Designing a minibinder against Arabidopsis biotin--protein ligase 1

A protein surface that mixes hydrocarbon, arginine side chains and exposed backbone poses a chemical problem: a partner must bury the nonpolar parts while compensating the polar ones for the water they lose. The target here, chloroplastic biotin--protein ligase 1 (HCS1) of Arabidopsis thaliana, presented such a surface.

Target sequence: AMESDASCSLVLCGKSSVETEVAKGLKNKNSLKLPDNTKVSLILESEAKNLVKDDDNSFNLSLFMNSIITHRFGRFLIWSPRLSSTHDVVSHNFSELPVGSVCVTDIQFKGRGRTKNVWESPKGCLMYSFTLEMEDGRVVPLIQYVVSLAVTEAVKDVCDKKGLPYIDVKIKWPNDLYVNGLKVGGILCTSTYRSKKFNVSVGVGLNVDNGQPTTCLNAVLKGMAPESNLLKREEILGAFFHKFEKFFDLFMDQGFKSLEELYYRTWLHSEQRVIVEDKVEDQVVQNVVTIQGLTSSGYLLAVGDDNQMYELHPDGNSFDFFKGLVRRKI

Starting minibinder: MTIKITFKIESNGLTIEVEVTVSDPEEAAEVFRYLLEWAEKFGVEKVEIEVRVEENGKTYKFTVKAETPEEALRILEEIIKRVKEL

This is the structural model for those sequences.
């Protein structure tokens, strides 16, 4: 039973008997941990009937699992109605969980972004984290772009299959998702290195049916087609894993180049002209550049009006793409 | 001797944490140099190092924050030198 803010129940759900046996093993060993000495209770999906309150708005485990036809990703699910961080669950327990496991929560109260600010993610937001392995560290940073693409393509696929209007979700470099100039989602990737492999944990937040903090997909949809059926978090997540597994296989076999054309179609920055500001000896120096794409390392490639090439980095620059201004950080 | 190095970098929206356990200082330096070469390819924003040395049931802990990979390497080498003098 949940007794305090420092305790947590995790419901374990497997797609098939193989994953179900893994869940039983984890529960029997009580082998999952969370940071800050949070007490963890592991509960099998078959036992969760006594845990689930009569609340229609909870993530529907059966709906999600019935949609999964992938071979690796999304086949083992960890769910809790409220968590500090889905990302912490999969990253801290990477070696205990099948690779490709996903953790989902309805409410996340200590989510992490790139700025390390603490956010509480409201109900209706699709908050999930999953794992993967890679061997080549040089291409690990590009995984965030593969994930971004899979999210945008999953939204398109669900809308198409349900006969809904197209929602134009755009990717803002490096890891944000936008609709109509407003942020609807973000991606966080972390990795550890052990035994010559990179253990990658990917966190995704996507505003599907929440009213705040900015906008959500269903709000946009209501504005376009007020009488339409709405998007469900479970449908999008299922579609995400179908798209991601395909894209990940292409990425691992042929590199990011195999995905570039599709990526740039949804990319906010194609041929965008921006002013790059530098401060040199108390003077602001401005150069106008045109965004060309990504370098092989995943940074922005731009060309100036003088035909010189620029490589722009998130850790070396401050970006305001809506104002067309990029400032160099000191 | 048991030397545990926790090395963290942040680059391009990705956080990479490496934890390595080695048995002698020369191996520790070799692993650290490998990690620095690797970090250069990610555009390092911040380098954090924790070094723990266990010897005869005693644990010595050193925590280092460095602004650059070069500074971090210099500090690690100093830590290893001090450990060898124990």
């Amino acid at each position: 039973a949940m007794e305090s803010d420092a305790s947590c129940s995790l419901v374990l759900c497997g797609k098939s008997s193989v994953e179900t046996e893994v869940a039983k093993g984890l529960k029997n060993k009580n082998s999952l941990k969370l940071p800050d000495n949070t007490k963890v209770s592991l509960i099998l999906e078959s036992e969760a009937k006594n845990l689930v309150k009569d609340d229609d708005n909870s993530f529907n485990l059966s709906l999600f699992m019935n949609s999964i036809i992938t071979h690796r990703f999304g086949r083992f699910l960890i769910w809790s109605p409220r968590l500090s961080s889905t990302h912490d669950v999969v990253s801290h327990n990477f070696s205990e969980l099948p690779v490709g496991s996903v953790c989902v929560t309805d409410i996340q109260f200590k989510g992490r972004g790139r700025t390390k600010n603490v956010w509480e993610s409201p109900k209706g937001c699709l908050m999930y984290s999953f794992t993967l392995e890679m061997e080549d560290g040089r291409v690990v940073p590009l995984i965030q772009y593969v994930v971004s693409l899979a999210v945008t393509e999953a939204v398109k696929d669900v809308c198409d299959k349900k006969g809904l209007p197209y929602i134009d979700v755009k990717i803002k470099w490096p890891n944000d998702l936008y609709v109509n100039g407003l942020k609807v989602g973000g991606i966080l990737c972390t990795s550890t290195y052990r035994s010559k492999k990179f253990n990658v944990s990917v966190g995704v937040g996507l505003n599907v049916d929440n009213g705040q903090p900015t906008t959500c997909l269903n709000a946009v949809l209501k504005g376009m087609a007020p009488e339409s059926n709405l998007l469900k978090r479970e449908e999008i997540l299922g579609a995400f894993f179908h798209k991601f597994e395909k894209f990940f296989d292409l990425f691992m076999d042929q590199g990011f180049k195999s995905l570039e054309e599709l990526y740039y179609r949804t990319w906010l920055h194609s041929e965008q002209r921006v002013i790059v500001e530098d401060k040199v000896e108390d003077q602001v120096v401005q150069n106008v550049v045109t965004i060309q794409g990504l370098t092989s390392s995943g940074y922005l490639l731009a060309v100036g009006d003088d035909n010189q090439m620029y490589e722009l980095h998130p850790d070396g620059n401050s970006f305001d793409f809506f104002k067309g201004l990029v400032r160099r950080k000191i | 001797m048991t030397i545990k190095i926790t090395f963290k970098i942040e680059s391009n929206g990705l956080t990479i944490e490496v934890e390595v356990t080695v048995s002698d200082p020369e191996e520790a330096a070799e692993v650290f140099r490998y990690l620095l070469e690797w970090a250069e390819k990610f555009g390092v924003e911040k380098v954090e190092i924790e070094v723990r040395v266990e010897e005869n049931g005693k644990t010595y802990k050193f925590t280092v924050k460095a602004e650059t990979p070069e500074e971090a390497l210099r500090i690690l080498e100093e830590i290893i030198k001090r450990v060898k003098e124990l």

All structures and binding effects below were computed, and experiments would be needed to confirm them. The binder had 86 residues, so higher residue numbers always belong to the target. Each variant was compared with the parent sequence, the best design up to that point. The starting design had no reliably predicted binding mode.

1. L14F+Y34W+W38L+F42L ranked better and became the parent sequence. The substitutions exchanged hydrophobic side chains in the binder's second strand (position 14) and first helix (34, 38 and 42). The model still could not place the binder with confidence, so no contact explained the gain.

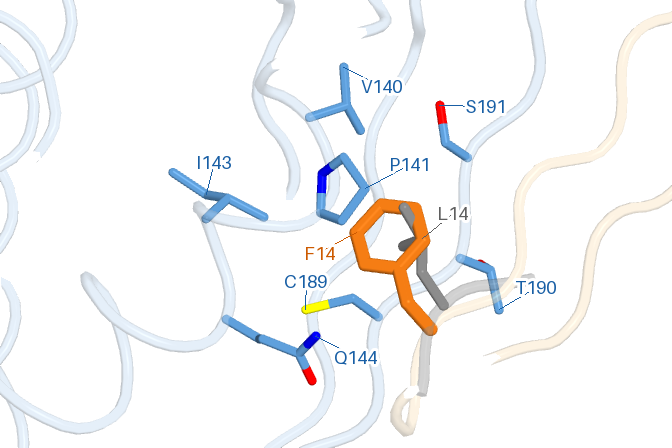
L14F is shown near target V140, P141, I143 and C189, with the old side chain gray, the new one orange and target residues blue. Throughout, dashed lines are the polar contacts of just the one model drawn; the text goes by what most predictions agree on, which may be fewer bonds.

2. With N12M+V18I, computed binding went up sharply, and both substitutions were kept. A defined complex now emerged. In a binder loop, M12 lay against target P141, W173, G298 and Y299, with a backbone hydrogen bond to Q144. In the second strand, I18 met target Y193 and F198. Both ring-rich patches plausibly suited larger, more hydrophobic side chains, although the two contributions could not be separated.

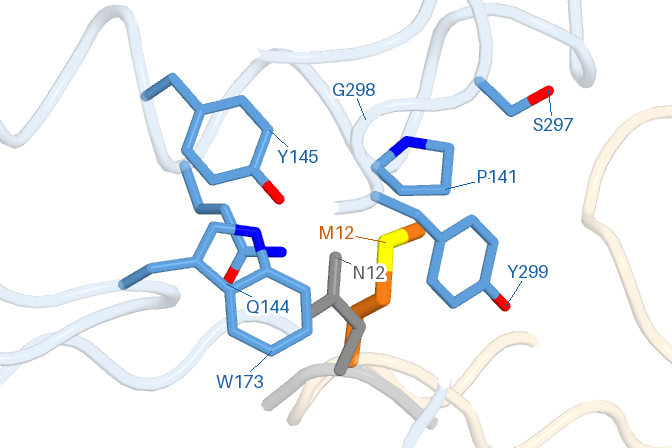
N12M is shown with target P141, Q144, W173 and Y299.

3. L42F+E45D ranked far worse and was discarded. In the parent, helix residue L42 had rested on target R138 and P141 and made a backbone hydrogen bond to Y299, while loop residue E45 formed a salt bridge with R328. With a bulkier ring and a shorter acid, the binder no longer docked reliably.

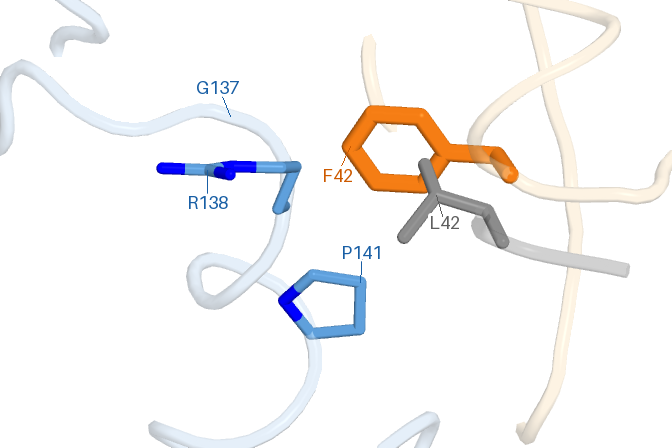
L42F is shown beside target G137, R138 and P141.

4. T15I+E17Y was predicted to bind more weakly and was dropped. Both strand positions kept their backbone hydrogen bonds, 15 with target C189 and S191, and 17 with S191 and Y193. Such strand pairing does not directly involve side chains. Binder I18 lost target F198 while F14 gained Q144 and V200, leaving no clear cause for the decline.

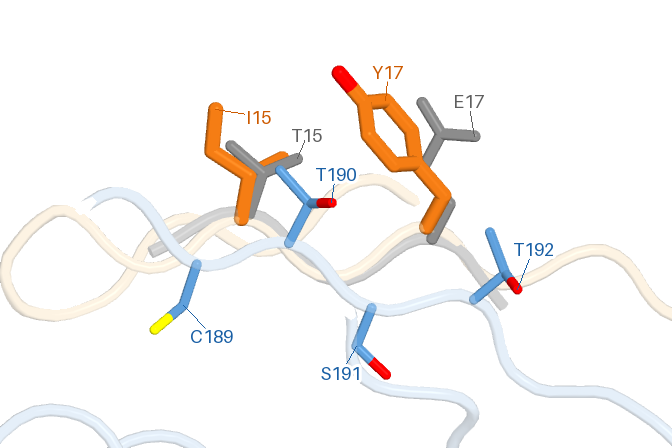
T15I+E17Y is shown along target C189 to T192.

5. K41W+K46E left computed binding about the same, so the parent stood. On the helix, K41 had contacted target R138; tryptophan also hydrogen-bonded to that residue's backbone and reached S296 and S297. Loop position 46 made no lasting contact in either form. Binder E10 gained a salt bridge with target K116, but T15 lost its bond to C189.

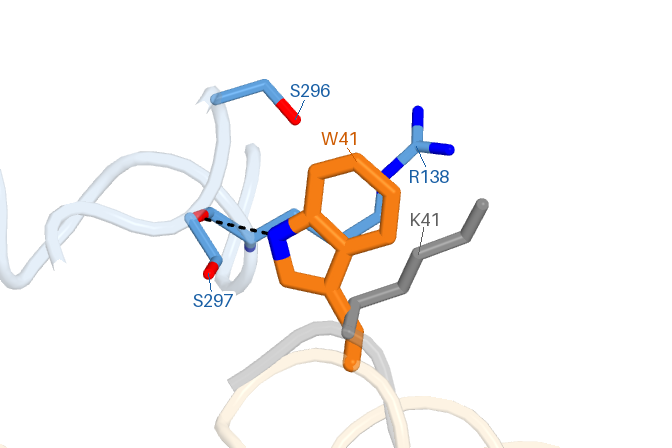
K41W is shown with target R138, S296 and S297.

6. F14M+L42F was predicted to diminish binding and was set aside. M14 retained target V140, I143, C189 and T190 but lacked phenylalanine's contacts with P141 and S191. F42 added G137 to leucine's contacts, while neighboring binder L38 lost R138, perhaps because the ring crowded the helix against the target.

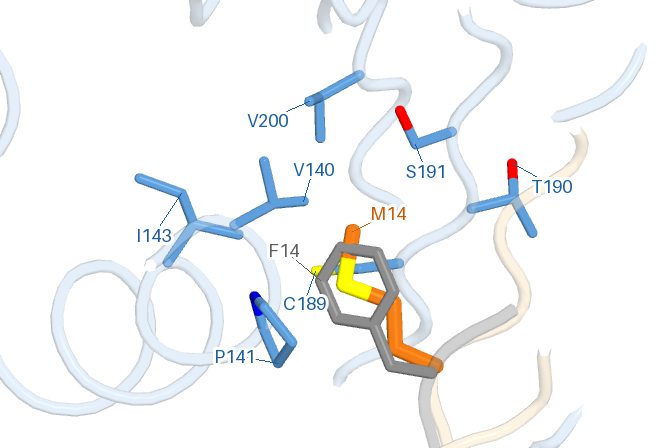
F14M is shown among target V140, I143, C189 and T190.

7. F14M+A28L+E45D ranked slightly better and became the parent. With L42 in place, M14 covered all of phenylalanine's partners plus target Q144 and V200, suggesting that a flexible chain could adapt to this pocket. Helix position 28 remained without steady contact, and D45 preserved the R328 salt bridge. Strand pairing shifted as binder E19 bonded to target Y193 and T15 released C189. No single substitution could be credited.

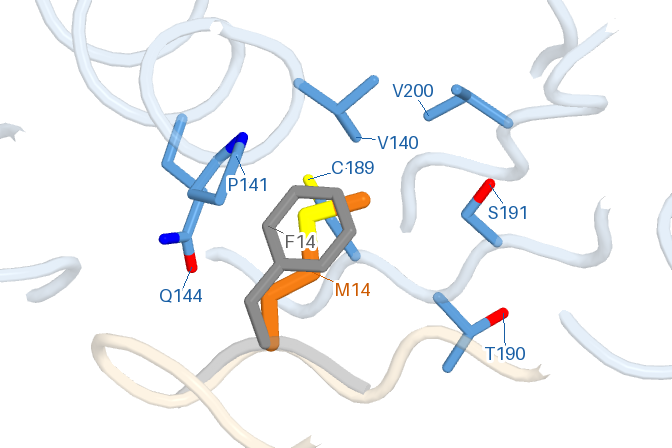
F14M is shown among target P141, Q144, S191 and V200.

8. Computed binding went down steeply with G13K+L42F, which was rejected. Loop residue G13 had only grazed target Q144, L188 and C189. The binder now sat differently, with K13 against G298 and F42 against L142, and leucine's contacts with R138, P141 and Y299 were gone. L42F had accompanied three declines, making it the likelier cause.

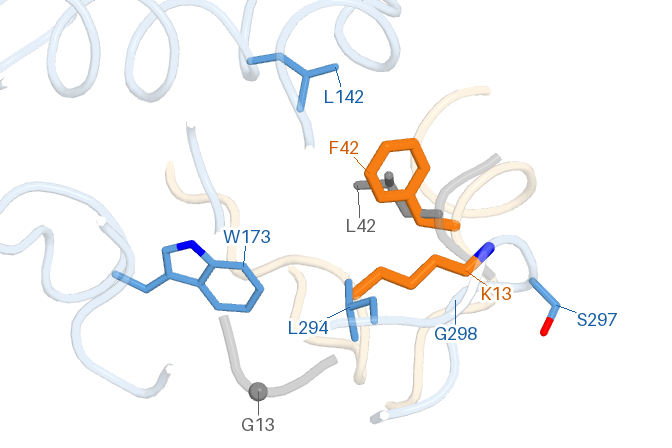
G13K+L42F is shown near target L142, W173 and G298, with the old binder overlaid on the new pose.

9. S11A+V44A was less likely to bind, by the model, and was not kept. In the first strand, alanine removed the hydrogen bond from S11 to target Y299. Loop residue A44 gained a backbone hydrogen bond to K329, where valine had merely brushed R328, and binder G43 bonded to Y299 and K329. However, M14 lost target I143, and binder K41 approached the like-charged R138. These costs may have outweighed the new bonds.

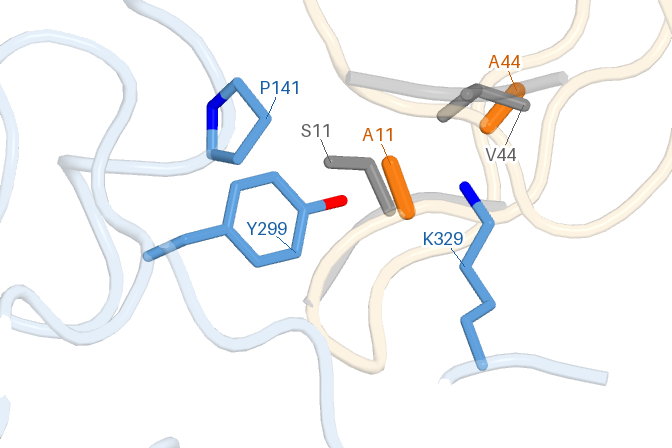
S11A+V44A is shown with target P141, Y299 and K329.

10. D45E ranked about level with the parent, so D45 stayed. The longer acid gave up the salt bridge to target R328 and only skimmed L325, while binder E19, V20 and W34 gained contacts with R194, Y193 and F198, respectively. Either the bridge was worth little, as is common for exposed ion pairs, or these contacts compensated.

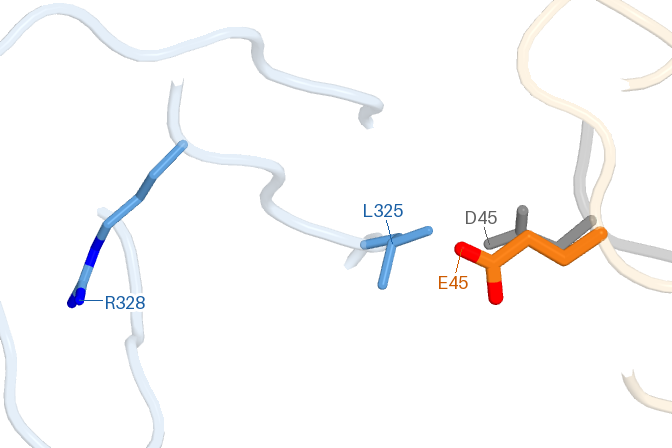
D45E is shown near target L325 and R328.

11. S11A+T15E was predicted to bind slightly more tightly and was carried forward. A11 again gave up the hydrogen bond to target Y299, E15 kept threonine's backbone pairing with S191, and binder I16 lost V140. The contacts did not account for the gain, but the serine's bond appeared dispensable.

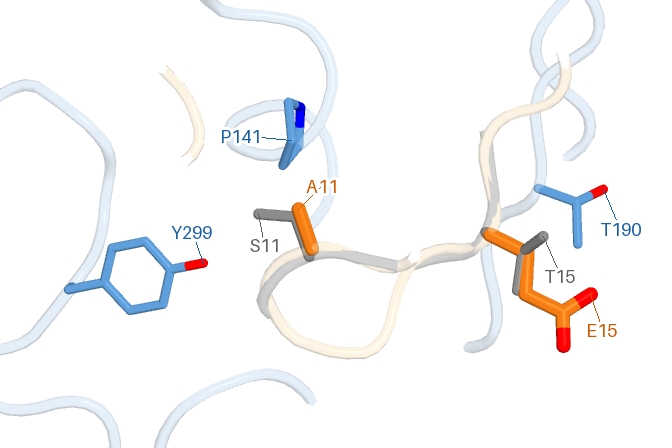
S11A+T15E is shown with target P141, T190 and Y299.

12. K41W+V44A made little difference to computed binding and was not adopted. W41 again added a bond to the target's R138 backbone and contacts with S296 and S297, and both it and binder E40 made backbone hydrogen bonds to K329. A44, unlike valine, lightly touched target R327, which D45 also reached, while M14 lost V200. Added contacts thus did not guarantee a better rank.

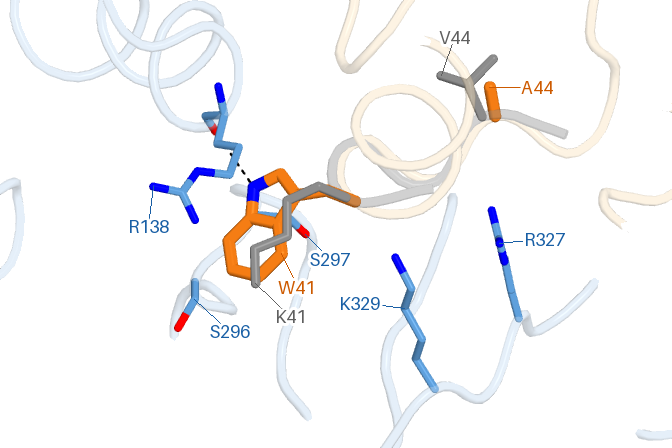
K41W+V44A is shown with target R138, S296, S297, R327 and K329.

13. E17S ranked about the same, and the parent was retained. Serine paired with the backbone of target S191 and Y193 just as glutamate had, suggesting that the charge was unnecessary. Binder A11, I16 and E19 gained contacts with P141, V140 and R194, respectively, and M14 lost V200.

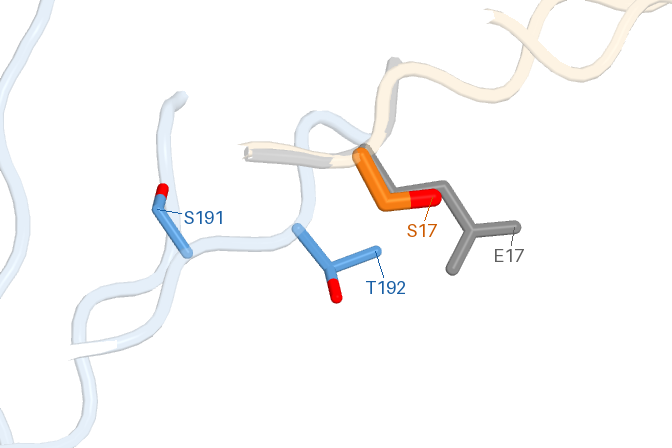
E17S is shown beside target S191 and T192.

14. G13K left predicted binding essentially unchanged and was not kept. Where glycine had scarcely reached target Q144, lysine lay against P174 and F321, but adjacent binder M12 lost W173 and S297, possibly an even trade. This tolerance, although in a different parent, pointed further toward L42F as the problem in variant 8.

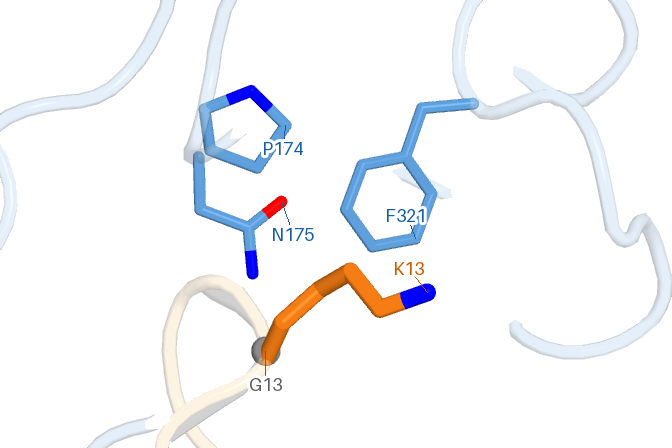
G13K is shown with target P174, N175 and F321.

15. K41W was predicted to boost binding and was adopted. Tryptophan kept lysine's contact with target R138, hydrogen-bonded to its backbone and extended over S296 and S297. Binder E19 gained R194, and M14 lost V200. An indole offers a broad face and an NH donor without placing positive charge beside arginine, which probably explained the benefit. In variants 5 and 12, the accompanying substitutions, or the earlier parent in variant 5, may have masked it.

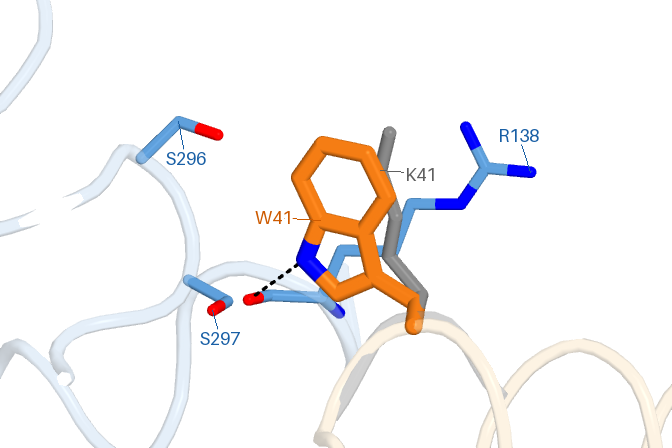
K41W is shown against target R138, S296 and S297.

Variant 15 was the best design overall, ranking far better than the start and having a confidently predicted interface. It carried S11A+N12M+L14M+T15E+V18I+A28L+Y34W+W38L+K41W+F42L+E45D.

Final sequence: MTIKITFKIEAMGMEIEIEVTVSDPEELAEVFRWLLELAEWLGVDKVEIEVRVEENGKTYKFTVKAETPEEALRILEEIIKRVKEL

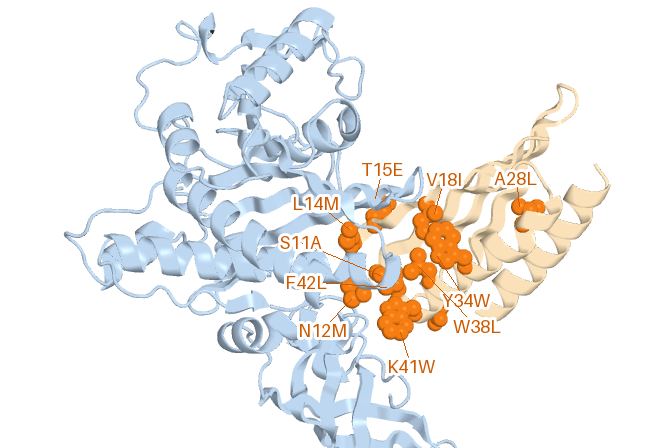
The final complex is shown with the target pale blue, the binder pale orange and side chains that differ from the start as orange spheres.

The predictions favored a binder that paired its backbone, at positions 15, 17 and 19, with target S191 and Y193, and surrounded that pairing with hydrophobic side chains. Methionine suited position 12, against P141, W173 and Y299, and position 14, between V140, I143 and the target strand. Binder I16, I18 and W34 together covered the Y193 and F198 patch, and E19 supplied an acid for R194. On the helix, the favored arrangement around target R138 was uncharged: leucines at 38 and 42, and tryptophan at 41, the only substitution that improved the ranking when made alone.

The predictions argued against phenylalanine at 42, although it was never tested by itself, and against the pairs T15I+E17Y and S11A+V44A. They showed little preference between glycine and lysine at 13, glutamate and serine at 17, or the two acids at 45.